# Designing a nanobody against the helical surface of GrpE

The site on GrpE from the Patescibacteria group posed a problem of mixed chemistry. Its largely helical surface set leucines and glycines among acidic and basic side chains, so a binder had to cover nonpolar patches while accommodating both kinds of charge. None of these nanobodies was made or assayed; their structures and binding effects are all predictions.

Target sequence: MDDHQQDEEQPTEDDVRSEAEGGEMTSTVEQNLDYKDSYLRAVADYDNLKKEIVRLRGEYARYAAVEVVREFLPVYDNLKKALEHAPASDGCTKWTEGIGLIADQCGKVLAAAGVQAVDEVGMPFDPTVHEALMREKRDGAVTDTVVKVVEPGYRLHDRVLRPAKVIVAE

Starting nanobody: QVQLVESGGGLVQAGGSLRLSCAASGITFSFSAMAWYRQDPGKQRALVARIYTLGITQYDDSVKGRFTISRDNAKNTVHLQMNSLKPEDTAVYYCNAYSEEEEERYWGQGTQVTVSS

Folding the sequences together gives this model.
């Protein structure tokens, strides 16, 4: 079944190596070299296009999710603020707990999509992920560190969706 | 086996401070909402403060501005910082966990807080 499969290579090389003949045969060899170069270029272009299509598909999906997530962030912020101001009376406790669990679910969905919060205190100020609202003197704080996060920031993978609004030590 | 162990209770003068701690084991702490409840003699347990897995907090009106709930997911602990204590804050305080995966509630044994005049 597998015997005669190795015979295919010789005719191609014989065609290329018949350059010792006359001038018109030399012209034919030059044409064959031009076609070979054009073929190899086309194969390389096709392979590059295939790789670019895969890359663009990934970027398109990531780009579409970025805009939806960015528009959702104010809704998520308002949900969290509403819960922080919700009454904690016994008659409302189960209802507000249910809403709090929904907010946790929203946060888990964001995390599963790759969204990470920018909300740590004690970090050096970084203008790529932080927006300084003001500077304050703080006992024991290192100059140019985040002492308070007023509004959390978010990033998706390596893209900042919204900087954190912070107060920085002077 | 789920265990919630409270500590940090005791006797304190009015205006003083206490810090309650609750160590949790046997649950997935990062997926559990944590809370502190209080119980007065002859009454049902009442919510004092709750903290959700992502840090959203809720407080009873009587303790807003005086008490702060916090959690440390690395150490599986929840804390209640109790400042400006009043005699009315005297109660048994219970740690509570709600496991979101199991949809089950767990309670600690409670710790006494007594605030003297």

Residues are numbered sequentially along each chain, not by an antibody scheme. Every change was made to the nanobody, and each design was compared with the template, the best design up to that point.

## Y52G and Y59F

In CDR2, Y52 hydrogen-bonded to the backbone of target T96 and lay against G100 and D104, while Y59 only grazed target A88. The design was predicted to bind far worse, and no reliable pose emerged. Losing the ring at 52 seemed the likelier cause, although the changes were not separated.

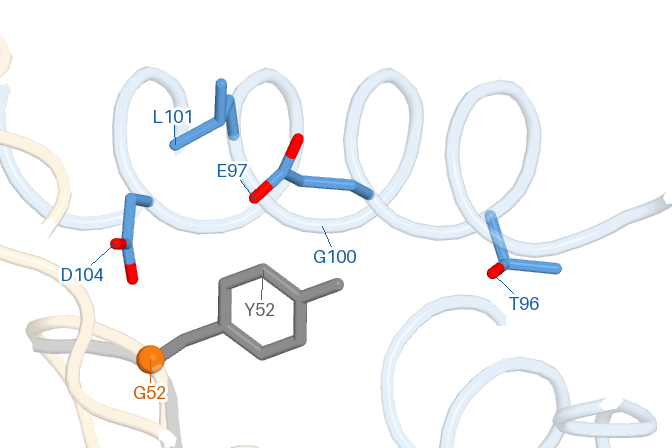
Y52G laid onto the template's pose near target T96, G100 and D104, with the old side chain gray, the new orange and target residues blue. Only one of the repeated predictions is pictured each time, with dashes for its possible hydrogen bonds; the description keeps to bonds found in a majority of the models.

## R105W

R105 in CDR3 formed a salt bridge with target E97. With tryptophan there, the nanobody was predicted to bind far worse and could not be placed with confidence. A bulky, neutral ring presumably could not replace the charge pairing.

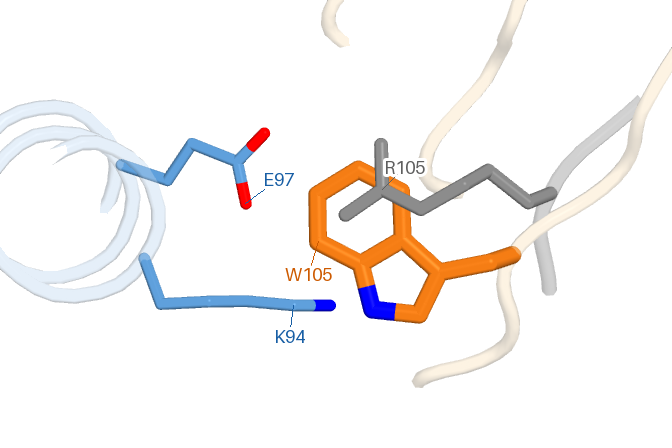
R105W beside target K94 and E97.

## A33L and Y52W

A33 in CDR1 only brushed target L101, and Y52 contacted target T96, G100 and D104. This pair was predicted to bind better and became the template. L33 rested against target E97, while W52 spread over T96, E97, G100, L101 and D104 and hydrogen-bonded to the E97 backbone. Binder R50 and Q58 gained hydrogen bonds to the backbones of target T93 and A86, respectively. Fuller coverage of the helix probably helped, since glycine leaves room for a broad ring.

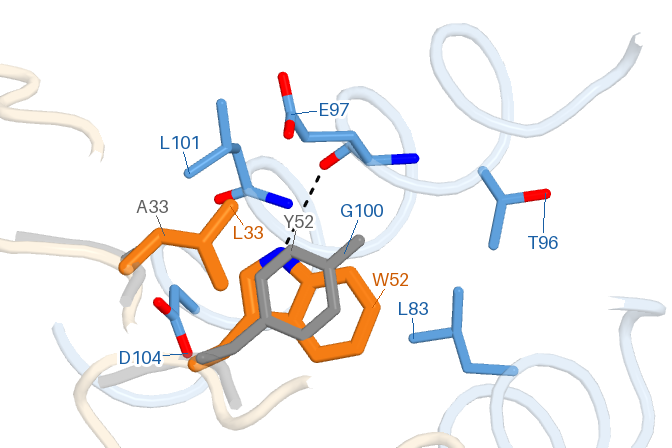
Y52W and A33L near target T96, E97, G100 and L101.

## R50K

R50 in CDR2 bonded to the backbone of target T93 and formed a salt bridge with E97. Although lysine kept the charge, the design was predicted to bind far worse, with no dependable pose. Arginine's longer reach and multiple hydrogen-bond donors may have mattered more than charge alone.

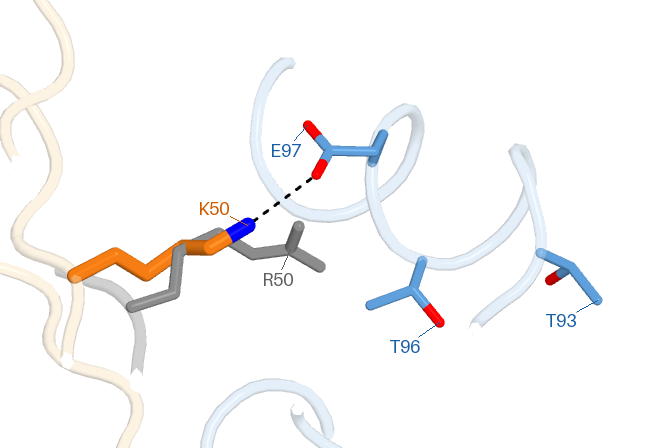
R50K near target T93, T96 and E97.

## Q58N

Q58 in CDR2 hydrogen-bonded to the backbone of target A86. The asparagine version was predicted to bind better and was carried forward. N58 bonded to the backbones of both L83 and A86, suggesting that the shorter amide fitted where the target's helix gave way to a loop. Binder R50 meanwhile traded its E97 salt bridge for packing against target T96.

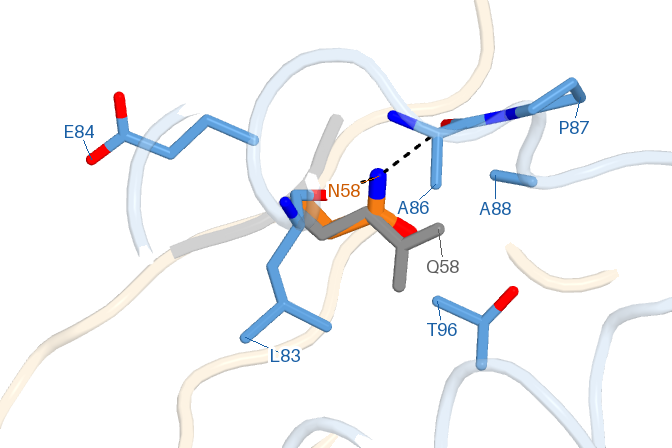
Q58N near target L83 and A86.

## W52Y and I56T

W52 covered target L83 and the stretch from T96 to D104, while I56 in CDR2 leaned on target K80 and L83. Together the changes were predicted to bind far worse. Y52 kept only G100 and a bond to the T96 backbone, T56 hardly reached the target, and binder R50 lost its T93 bond. Either smaller side chain could have been responsible.

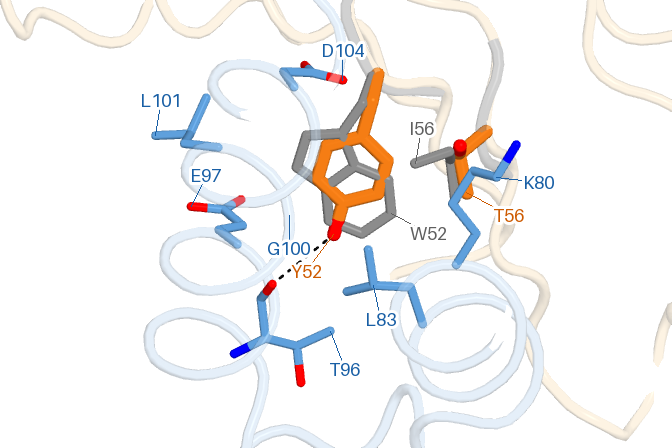
W52Y and I56T near target K80, L83 and G100.

## L54N and R105H

L54 in CDR2 lay against target D104 and G107 and bonded to D104 through its own backbone; R105 paired with target E97. The result was predicted to bind far worse and lacked a credible pose. Losing nonpolar packing, the salt bridge or both could have explained it.

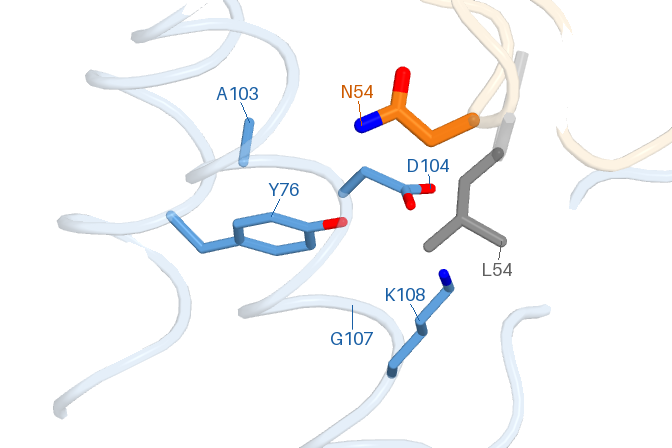
L54N near target D104 and G107.

## W52Y

W52, which spanned the helix around target G100 and bonded to the E97 backbone, was now changed alone. Tyrosine was predicted to bind far worse. It touched target L83, G100 and D104 but gave up T96, E97 and L101. This isolated the value of tryptophan, probably owed to its wider ring and backbone hydrogen bond.

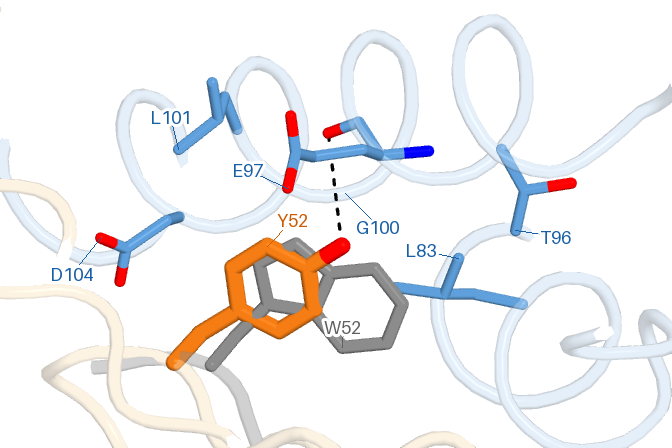
W52Y near target L83, E97, G100 and L101.

## L54Y

L54 sat against target D104 and G107. A tyrosine in its place was predicted to bind far worse, leaving no trustworthy pose. The rigid ring may have been a poor shape for this spot.

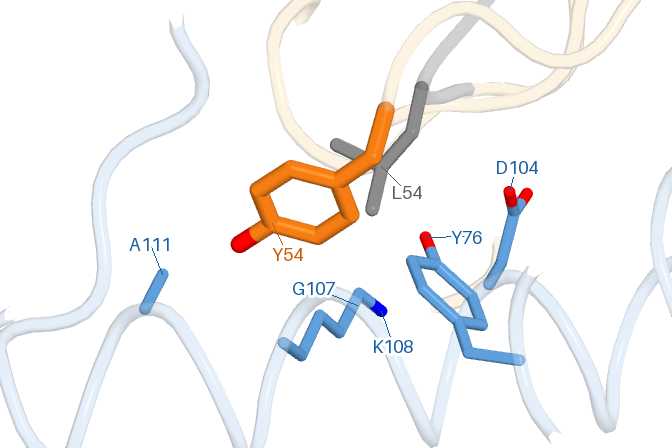
L54Y near target Y76, D104 and G107.

## T53E and I56T

T53 in CDR2 hydrogen-bonded to target D104 through both side chain and backbone, and I56 touched target K80 and L83. The combination was predicted to bind better and became the template. E53 kept the backbone bond and formed a salt bridge with target K108, which plausibly outweighed its closeness to the like-charged D104. T56 retained only L83.

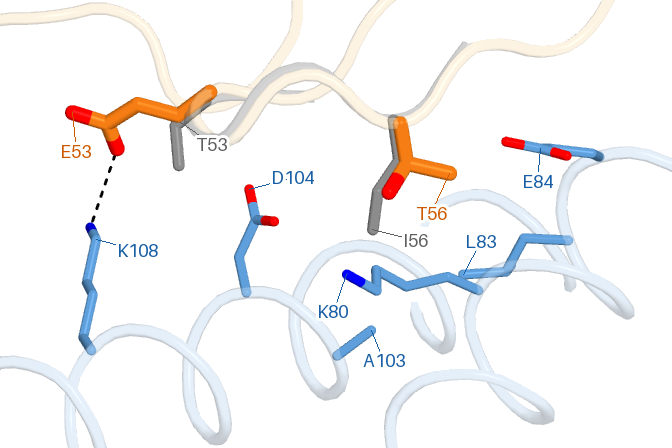
T53E and I56T near target L83, D104 and K108.

## W52N and T56Y

W52 still covered the surface around target G100, and T56 touched target L83. This design was predicted to bind far worse, and its position on the target was uncertain. Asparagine probably covered too little of the helix, though crowding by Y56 could not be excluded.

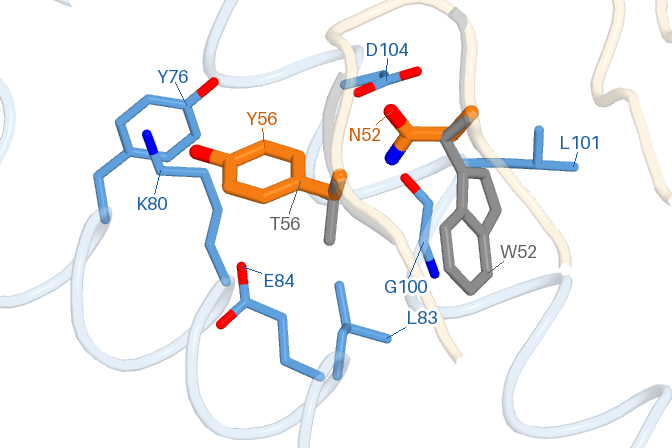
W52N and T56Y laid onto the template's pose near target L83, G100 and L101.

## L54I and T57N

L54 contacted target D104 and G107, while T57 in CDR2 skimmed target L83 and E84. The pair was predicted to bind worse. N57 stayed peripheral. I54 kept D104 but left G107 for target Y76, K80 and A103, so its different branching may have placed it less favorably despite the wider contact.

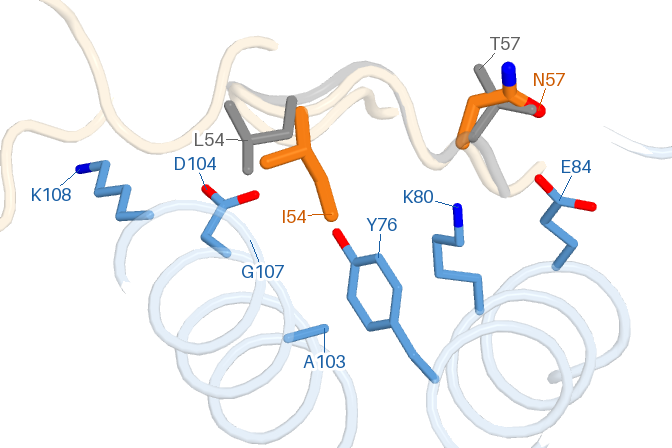
L54I and T57N near target Y76, K80, E84 and D104.

## L54F and R105A

L54 supplied packing and a backbone bond at target D104, and R105 the salt bridge to target E97. With both replaced, the nanobody was predicted to bind far worse. F54 touched only D104, without the hydrogen bond, and A105 made no lasting contact. Both losses may have contributed.

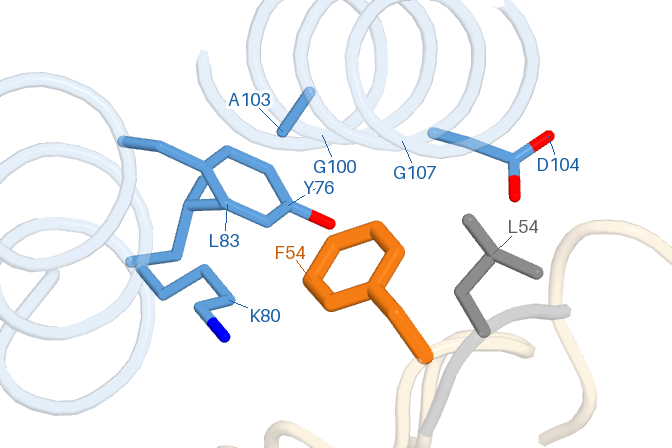
L54F near target D104 and G107.

## T56I

T56 rested on target L83. Restoring isoleucine was predicted to leave binding about the same, so the template kept threonine. I56 regained target K80 to no evident benefit, which suggested that T53E had supplied the earlier joint gain.

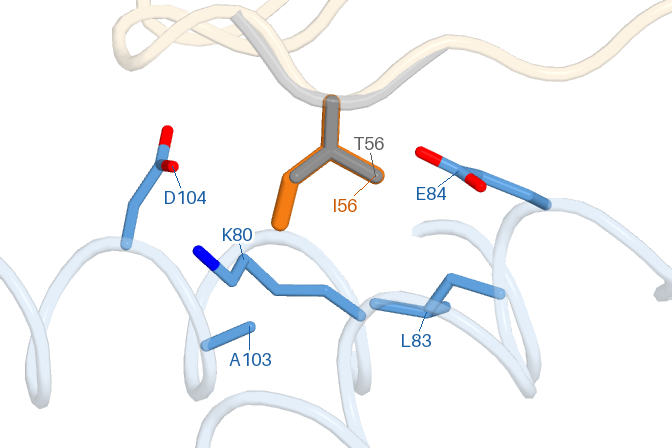
T56I near target K80 and L83.

## R50I and L54I

R50 bonded to the backbone of target T93 and lay against T96; L54 touched target D104 and G107. The design was predicted to bind far worse. I50 contacted only E97, I54 again left G107, and binder E53 lost its salt bridge to target K108. Isoleucine's inability to replace arginine's hydrogen bond was one likely cost.

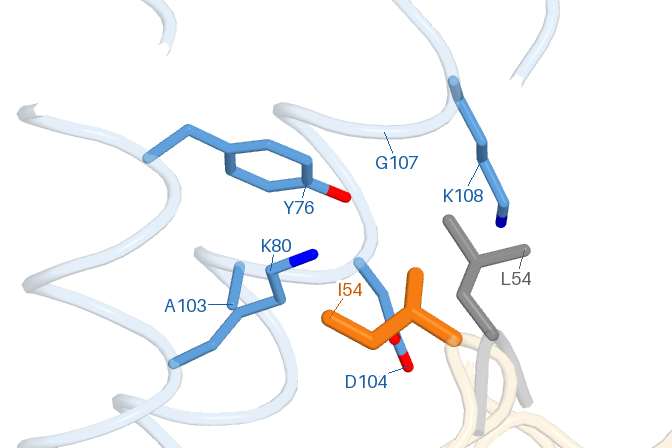
L54I near target K80, A103 and D104.

## S32D and W52L

S32 in CDR1 made glancing contact with target L101 and D104, and W52 covered the neighboring helix surface. These changes were predicted to bind far worse. D32 gained a salt bridge with target K108, but L52 reached only G100 and D104, and binder R50 lost its T93 bond. The new charge pair apparently could not offset the missing ring.

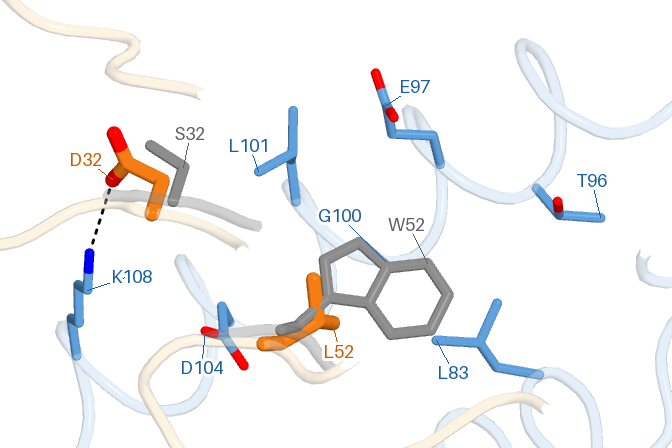
W52L and S32D near target G100, D104 and K108.

## W52R and R105N

Both W52 and R105 engaged target E97, through a backbone hydrogen bond and a salt bridge respectively. Their replacement gave a design predicted to bind far worse, with no convincing pose. An arginine at 52 seemingly could not make up for losing both the ring and the original charge pair.

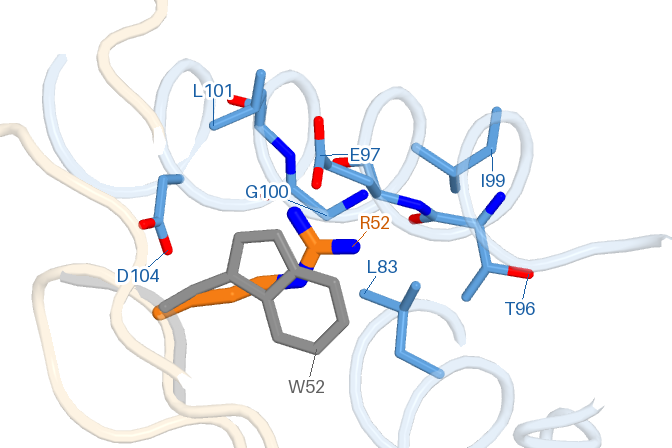
W52R laid onto the template's pose near target T96, E97 and G100.

## What the target wanted

The best design carried A33L, Y52W, T53E, I56T and Q58N. It was predicted to bind far better than the starting nanobody, with a confidently modelled interface.

Final nanobody: QVQLVESGGGLVQAGGSLRLSCAASGITFSFSLMAWYRQDPGKQRALVARIWELGTTNYDDSVKGRFTISRDNAKNTVHLQMNSLKPEDTAVYYCNAYSEEEEERYWGQGTQVTVSS

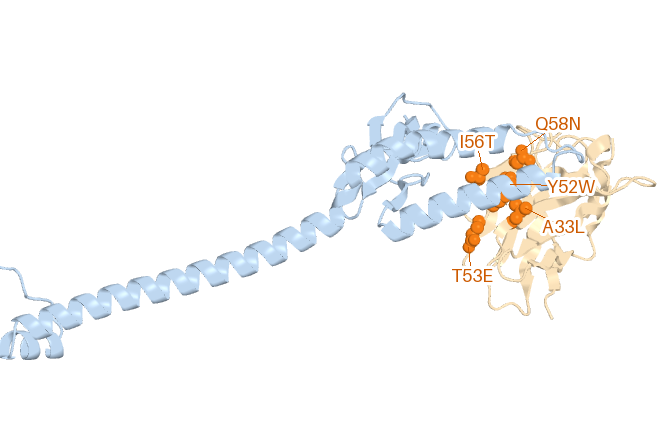
The final complex, with the target pale blue, the binder pale orange and side chains that differ from the start as orange spheres.

The predictions favored an interface led by CDR2, with tryptophan at binder position 52 lying across target G100 and bonding to the E97 backbone. Around it they favored arginine at 50 to reach the T93 backbone, a short amide at 58 for the L83 and A86 backbones, and leucine at 54 against D104 and G107. Complementary charges flanked this core, with binder R105 meeting target E97 and binder E53, probably beneficial, meeting target K108.

Position 56 accepted threonine or isoleucine. Binder L33, L47 and Y98 packed against target E97, A88 and L101, respectively, but their individual worth was not established.

The clearest things to avoid were tyrosine at 52 or 54, lysine at 50 and tryptophan at 105, each predicted to weaken binding greatly on its own. Every other replacement of W52, L54, R50 or R105 also fared worse, though always alongside a second change.